# A minibinder against peptide deformylase

The target is peptide deformylase from Planctomycetota.

Target sequence: MPVTPLPSEVDPAALRIVLYPHPVLREVAQPLDEVDDHVRGVADRMIELMHEARGVGLAAPQVGLPWRMFVINPTNEPGEDTVIINPQLSSPGSHTEPRDEGCLSLPGITAEVTRPTEITLSALDRDGNPFTLSSDDFPARVWQHEYDHLDGVLILDKMTRIDRMANKRAIAELEAGGA

Starting binder sequence: NPPPPPARLVVEYGTLVFQFLMAGDRLYVVVKDLETGNVDDFPVNTRGLNNEEILEKAVVEYEKISEKNGFDMSSEDAAELIGEAIARLREALQ

Computed backbone of the complex, before any changes:
């Protein structure tokens, strides 16, 4: 049995986006005890990968790390990358909406996912300082999508029957390639 | 880089809820009866077919699942509902 590497043993430059069905995508991520320069280096690498893949969010499990951290840039504007560490979600609004979502770890798959339109996020920033934000717009959806990754939840788990039908071949191809 | 989103439509008829999704060379249909909880589905290959040809195939598939699940809707009403859905979905994909 391989020994799980300590957080300080991670080389940020070696991180790559992992694809379903990589088992780390199904793990429940663990909180970070400290936010230090090593954690920041990993966050910066995740931001690079997010930009290269043209995503608006990326969670640590998607780069092979079972850490409760994700990075986002919902506006896709330079300088608006945000690091989110040890997040908690609260106060979901009662209104939900279906919207199409994709995932960088699920290439070729799109699914309509119903989520609350409003939610509150509490987390640590890249300097370890606590913050709280609320949104009733696209950022709320991004936060919930990335938060799901920290619990091993993928849009595969939330897609409706009709999307499962439509994505059946793409899912099968990913599963075959990962074997 | 991202593909265009698929065309979707939801239509109600009595206690039946039809979900349609048209993507690539396929039409996907899910029918749920809210009263019984019965749900079933079928795909239709649309490649190279006009709307009337797609409808013909879809009605054949609908009749199979309607008989199986006891959906309370005549084949004539189903053809009208599905035919209108196909037309709307194809327009949305343009």
């Amino acid at each position: 049995m391989p020994v799980t590497p300590l957080p300080s043993e991670v080389d940020p430059a070696a991180l790559r986006i992992v694809l379903y069905p990589h088992p780390v995508l199904r793990e429940v991520a663990q909180p970070l005890d400290e936010v230090d320069d090593h954690v920041r280096g990993v966050a910066d690498r995740m931001i690079e990968l997010m930009h290269e893949a043209r995503g608006v969010g990326l969670a640590a499990p998607q780069v092979g790390l079972p850490w409760r951290m994700f990075v986002i840039n919902p506006t896709n504007e330079p300088g608006e990358d945000t690091v989110i560490i040890n997040p908690q979600l609260s106060s979901p609004g009662s209104h939900t909406e279906p919207r199409d979502e994709g995932c960088l770890s699920l290439p070729g798959i799109t699914a309509e996912v119903t989520r609350p339109t409003e939610i509150t996020l509490s987390a640590l920033d890249r300097d370890g300082n606590p913050f709280t934000l609320s949104s009733d717009d696209f950022p709320a959806r991004v936060w919930q999508h990335e938060y799901d990754h920290l619990d091993g939840v993928l849009i595969l788990d939330k897609m409706t029957r009709i999307d499962r039908m439509a994505n059946k071949r793409a899912i099968a191809e990913l599963e075959a390639g990962g074997a | 880089n991202p593909p265009p989103p698929p065309a979707r439509l939801v239509v109600e008829y009595g206690t039946l809820v039809f979900q349609f999704l048209m993507a690539g060379d396929r039409l996907y249909v899910v029918v749920k009866d809210l009263e019984t909880g019965n749900v079933d589905d079928f795909p239709v290959n649309t490649r190279g077919l006009n709307n009337e040809e797609i409808l013909e195939k879809a009605v054949v598939e609908y009749e199979k699942i309607s008989e199986k699940n006891g959906f309370d809707m005549s084949s004539e009403d189903a053809a009208e509902l599905i035919g209108e859905a196909i037309a709307r979905l194809r327009e949305a994909l343009q």

Every structure and outcome here reflects a computed view of the interface, and none is a laboratory measurement.

## The strands facing target R161 to A166

The first variant swaps V to E at position 39 of the binder, and computed binding goes up sharply. On strand 4, the valine simply rests against target R161. The glutamate keeps that contact and adds a salt bridge, a likely source of the gain in this setting. Binder L21 also picks up a contact with target A166. This variant becomes the incumbent, the best design so far, on which further swaps are made.

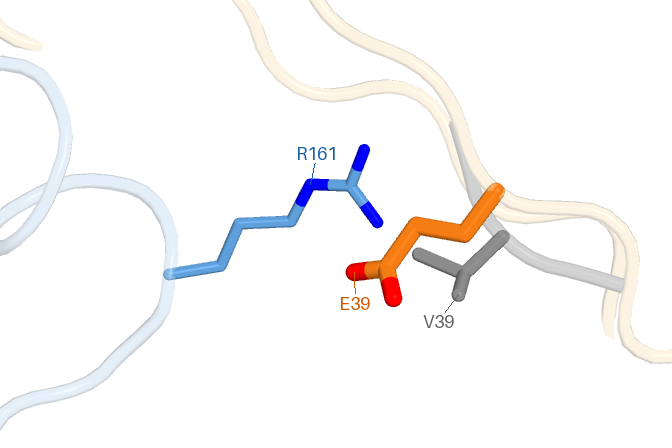
V to E at position 39 beside target R161, with the old side chain in gray, the new one in orange and the target in blue. Throughout, dashed lines are the polar contacts of just the one model drawn; a bond that most other predictions lack is treated as absent in the text.

Swapping Y to N at position 28 gives a far poorer predicted binder. The tyrosine, on strand 3, lies across target I162, M165 and A166, a nonpolar helical patch. With asparagine, the binder cannot be placed reliably, probably because a short polar side chain cannot cover that surface.

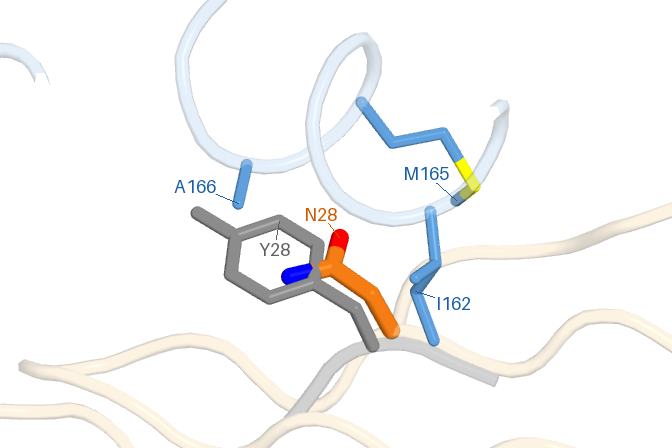
Y to N at position 28, with target I162, M165 and A166.

The next variant combines L to F at position 21 with Y to N at position 28, and the modelled interface deteriorates severely. The incumbent's L21, on strand 2, touches target I162 and A166; the variant has no dependable placement. Since N28 is very damaging alone, this shows only that F21 does not rescue it.

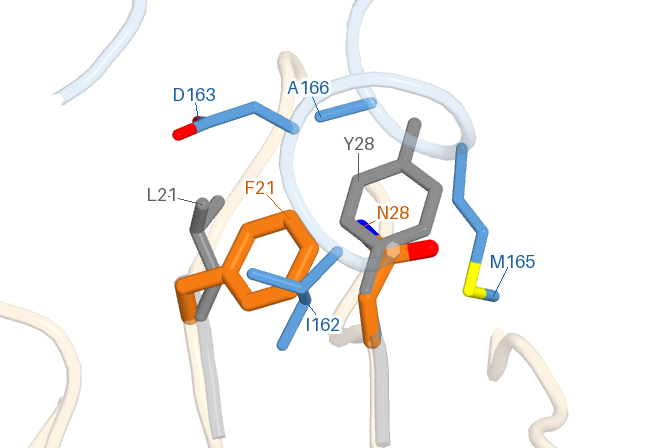
Y to N at position 28 and L to F at position 21, overlaid on the incumbent's pose near target I162, D163, M165 and A166.

## The rim and the target's acidic patch

Four swaps come together: P to K at position 5, R to Y at position 26, N to D at position 45 and A to R at position 79. Computed binding goes down. Binder position 5 grazes target D100 with either side chain, so the lysine gains no salt bridge, and positions 45 and 79 have no lasting target contact. Y26 removes a positive charge near target R169, which would ordinarily help, while binder L21 loses target A166. No single cause can be picked out.

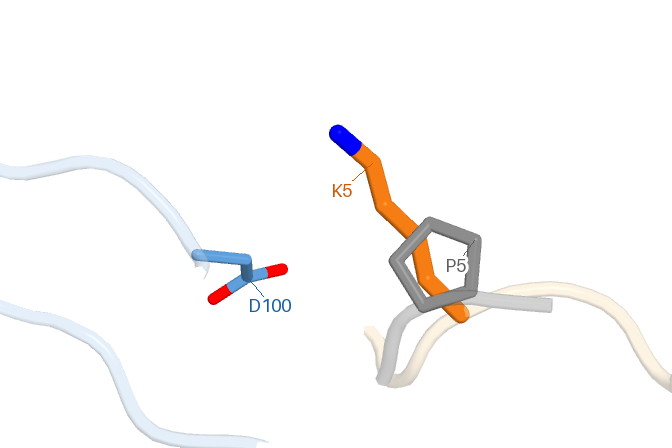
P to K at position 5, near target D100.

With R to E at position 8, L to S at position 21, V to D at position 30 and D to F at position 41, the design is expected to be a much weaker binder. Its placement becomes uncertain. In the incumbent, R8 on strand 1 forms salt bridges with target D100, E112 and D163, which would probably repel a glutamate. The other swaps put polar groups where binder L21 and V30 meet target I162, and remove an acid paired with target R161. Any of these could contribute.

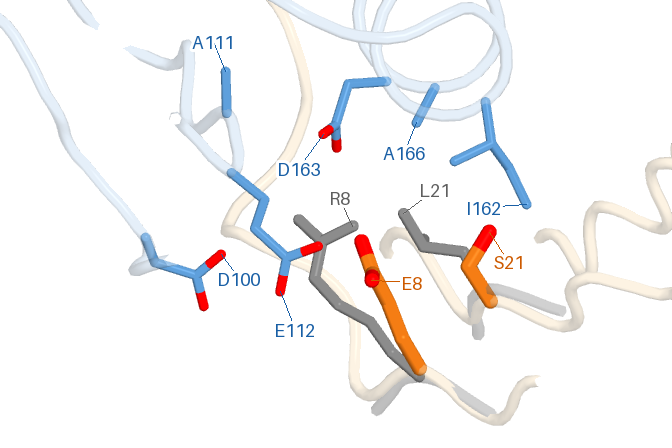
R to E at position 8 and L to S at position 21, set on the incumbent's pose beside target D100, E112, I162 and D163.

## Charge pairs across the sheet

The modelled interaction gets far weaker with E to Y at position 39 and D to Y at position 41. Both of these strand 4 acids pair with target R161, and binder D41 also leans on target M165. The variant yields no trustworthy arrangement, suggesting that bulky neutral rings cannot stand in for the charges.

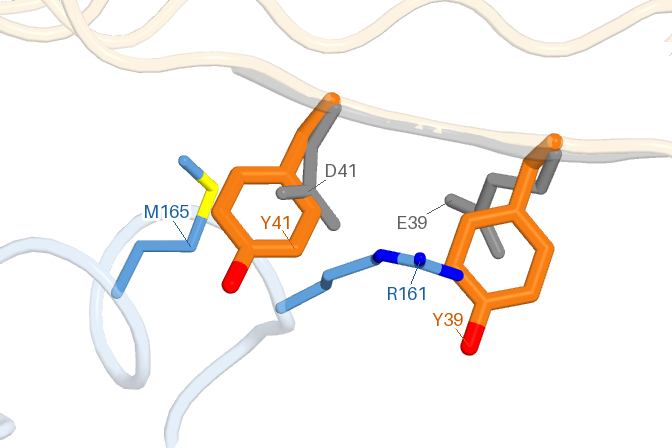
D to Y at position 41 and E to Y at position 39, superimposed on the incumbent's pose with target R161 and M165.

A lone swap of E to Q at position 39 sends computed binding steeply down. Glutamine is about the size of glutamate and still lies against target R161, but the salt bridge is gone. In this incumbent, the benefit of E39 therefore seems to come from charge more than shape.

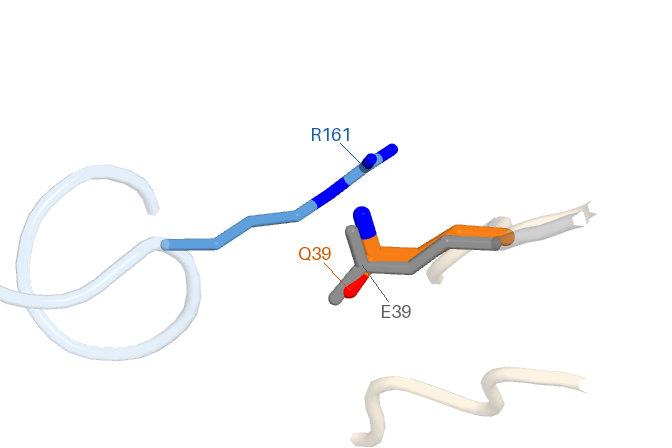
E to Q at position 39, next to target R161.

Another variant carries P to R at position 5, R to N at position 8, L to N at position 21 and D to I at position 41. It is a much poorer predicted binder, with no well-defined position on the target. Binder P5 only skims target D100, but the other swaps remove the arginine at the acidic patch, the leucine against target I162 and an acid at target R161. Their effects cannot be separated.

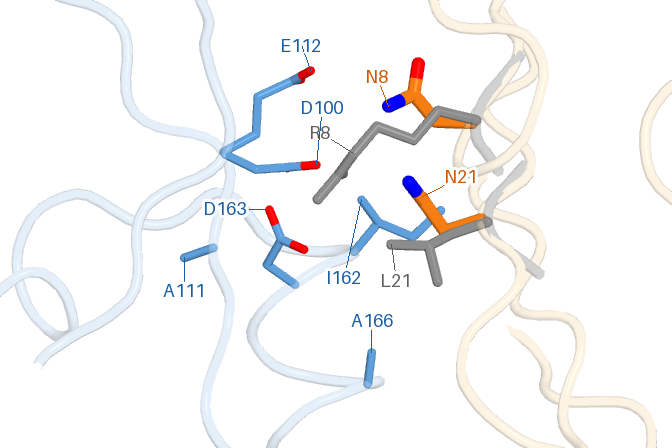
R to N at position 8 and L to N at position 21, placed on the incumbent's pose near target D100, E112, I162 and D163.

## The middle of the sheet and its flanks

Swapping V to I at position 29 and D to L at position 40 makes the modelled interface deteriorate greatly. Binder V29 only brushes target M165, as binder D40 does target R161, yet the variant cannot be placed with confidence. Such faint contacts do not explain the loss, although removing negative charge near target R161 may matter.

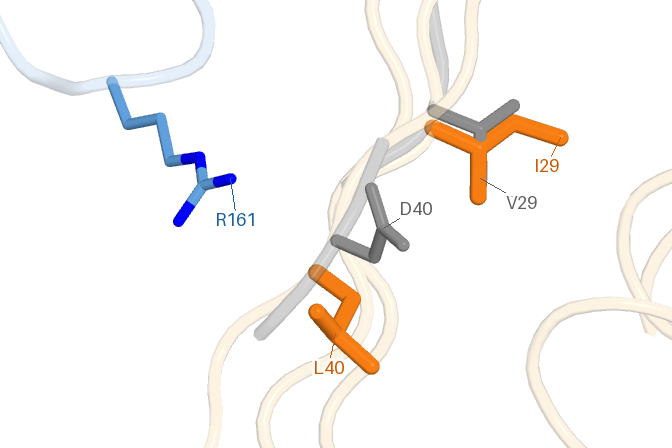
D to L at position 40 and V to I at position 29, with target R161.

After Y to F at position 28, computed binding is essentially unchanged, and the incumbent keeps its tyrosine. Phenylalanine covers target I162, M165 and A166 just as tyrosine does. Taken with the asparagine result, this suggests that the ring does the work and the hydroxyl is dispensable.

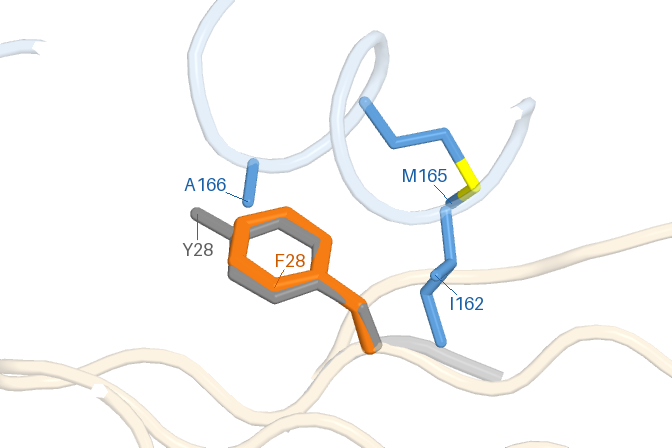
Y to F at position 28, against target I162, M165 and A166.

A variant with R to H at position 8, L to W at position 21, V to W at position 29 and D to E at position 40 is expected to be a far weaker binder. No reliable complex emerges. Histidine, shorter than arginine and mostly neutral, is probably a poor partner for the target's acidic patch, and the tryptophans may crowd the interface or the binder's own fold.

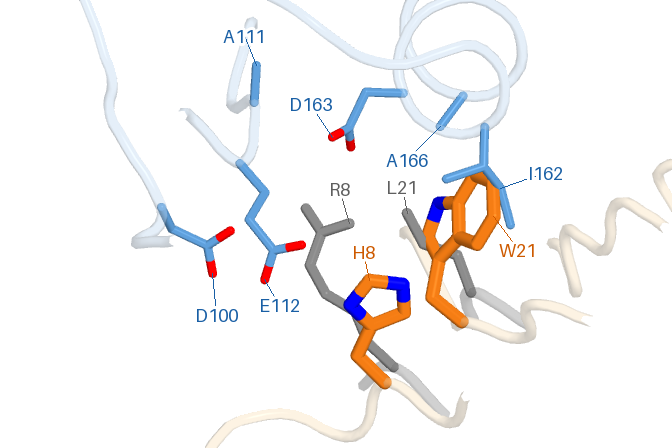
R to H at position 8 and L to W at position 21, overlaid on the incumbent's pose with target D100, E112, I162 and D163.

With only D to M at position 41, the modelled interaction gets much weaker. The aspartate pairs with target R161 and touches target M165, whereas methionine leaves the binding geometry unresolved. A nonpolar side chain might seem to suit target M165, but it apparently cannot make up for the lost salt bridge.

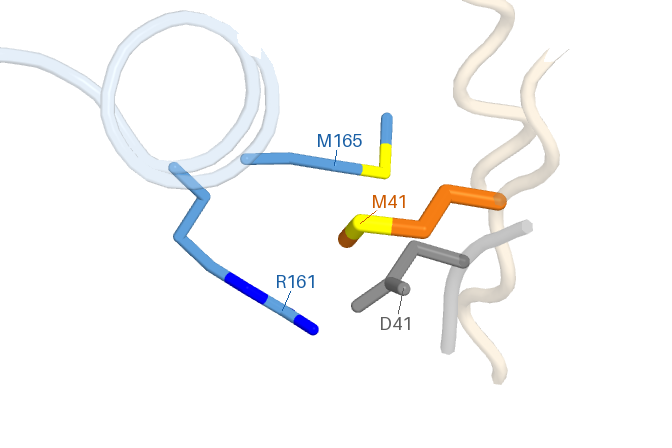
D to M at position 41, beside target R161 and M165.

Computed binding drops a long way with R to Q at position 26 and V to L at position 30, and the binder's placement is again doubtful. Q26 should ease repulsion from target R169, while leucine may be too large where binder V30 fits against target R161 and I162. The earlier variant lacking R26 also lost ground, however, so neither swap can be cleared.

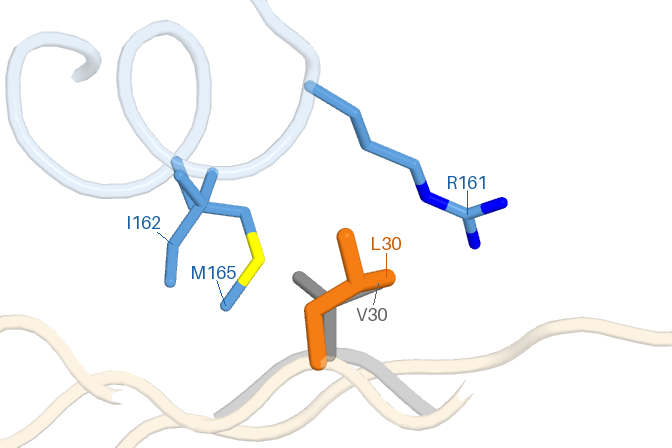
V to L at position 30, among target R161, I162 and M165.

## The loop near target T110 and the strands at R161

The next swaps are P to R at position 6, V to T at position 10, P to A at position 43 and E to R at position 52. The modelled interface improves. In the binder's N-terminal loop, P6 hardly reaches target D100 and T110, whereas R6 settles against T110. Binder position 43 still only grazes target M165, positions 10 and 52 make no persistent contact, and L21 loses target A166. A long, positive side chain near the acidic patch plausibly helps, but its effect is not isolated. All four swaps pass into the new incumbent.

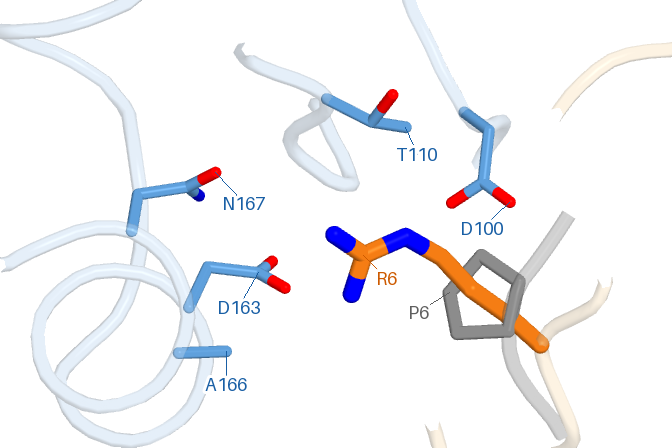
P to R at position 6, with target D100, T110, D163, A166 and N167.

Swapping E to V at position 39 together with S to A at position 66 leaves the modelled interaction about as strong, and the incumbent stays. V39 keeps contact with target R161 but gives up the salt bridge; position 66, on binder helix 1, does not engage the target. The contacts do not explain why losing this charge now costs so little. Its value may depend on the surrounding sequence, or A66 may compensate.

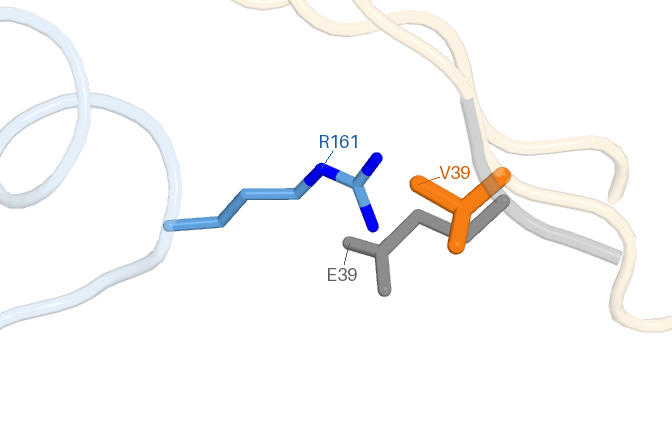
E to V at position 39, next to target R161.

The pairing of V to N at position 30 and E to F at position 63 is a far poorer predicted binder. Valine sits snugly on target R161 and I162, but asparagine scarcely meets them. Lost nonpolar packing is the likelier cause, though F63, which has no stable target contact, could act through the binder's fold.

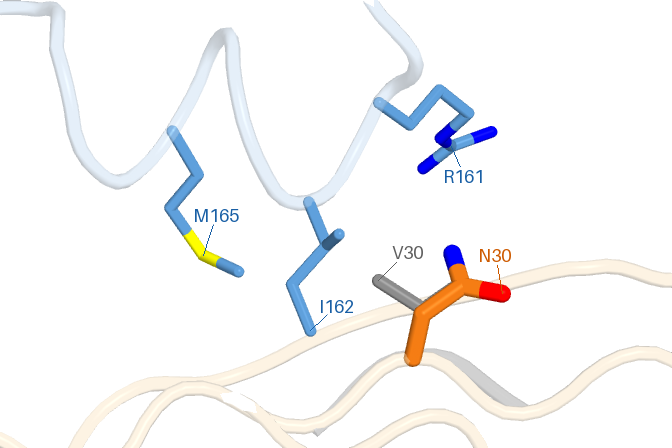
V to N at position 30, near target R161, I162 and M165.

## Positions outside the contact surface

Computed binding holds level with N to S at position 50. Neither side chain in this binder loop keeps in touch with the target, which fits the neutral result. The swap is not retained.

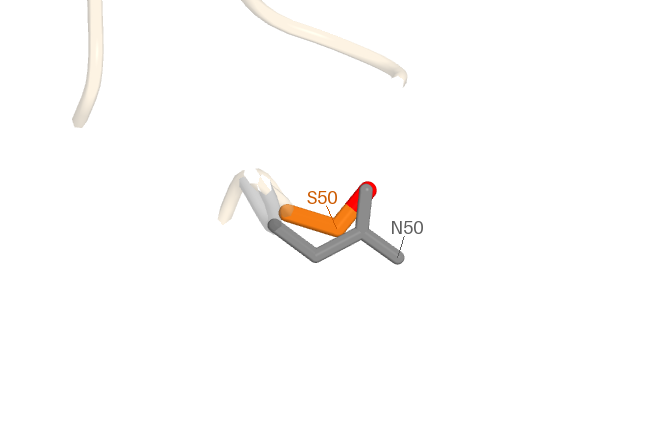
N to S at position 50, with no target residue close enough to draw.

With Y to F at position 13 and A to V at position 23, the design is expected to be a stronger binder, and both swaps are kept. These positions, on strands 1 and 2, make no sustained target contact before or after, so contacts do not account for the gain. The more hydrophobic side chains might steady the binder's sheet.

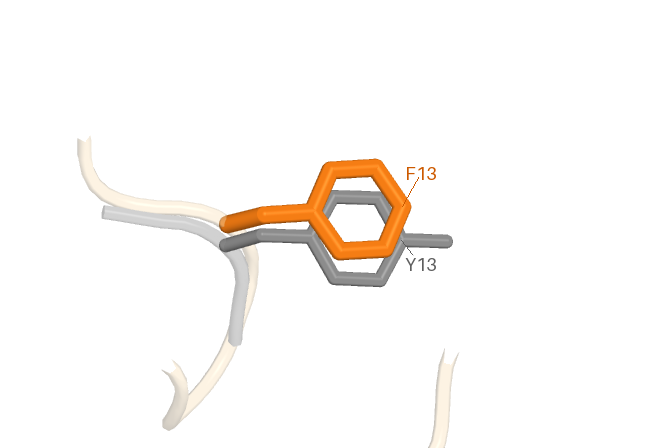
Y to F at position 13, with no target residue within drawing range.

## What the target wants from a binder

This last incumbent is the best design overall, and a far better predicted binder than the starting sequence: NPPPPRARLTVEFGTLVFQFLMVGDRLYVVVKDLETGNEDDFAVNTRGLNNREILEKAVVEYEKISEKNGFDMSSEDAAELIGEAIARLREALQ

It carries forward R6, T10, F13, V23, E39, A43 and R52, and its interface is modelled with confidence.

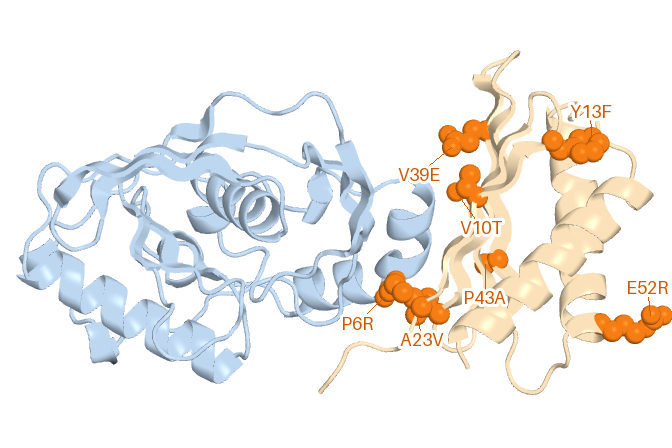
The whole final complex, with the target in pale blue, the binder in pale orange and the side chains that differ from the start as orange spheres.

The predictions favor a sheet that offers a nonpolar centre flanked by complementary charges. At the centre, binder position 28 wants an aromatic ring, Y or F, over target I162, M165 and A166. Binder L21 and V30 complete the packing around target I162. Every variant that alters either one fares much worse, although always alongside other swaps.

On one flank, the predictions favor binder R8 against target D100, E112 and D163, with R6 on target T110 as a possible aid. On the other, they favor acids around target R161, which pairs with binder E39, D40 and D41 in the final model. Replacing D41 alone with methionine is very costly, while the charge of E39 matters greatly in one background and appears dispensable in another.

The swaps to avoid are those that put small polar residues in the nonpolar centre or remove the charge at binder position 41 and, on less direct evidence, those that remove it at 8 or 40 or add bulk at 21 or 30. Positions outside the contact surface also deserve attention, since computed binding can go up through swaps that have no steady contact with the target.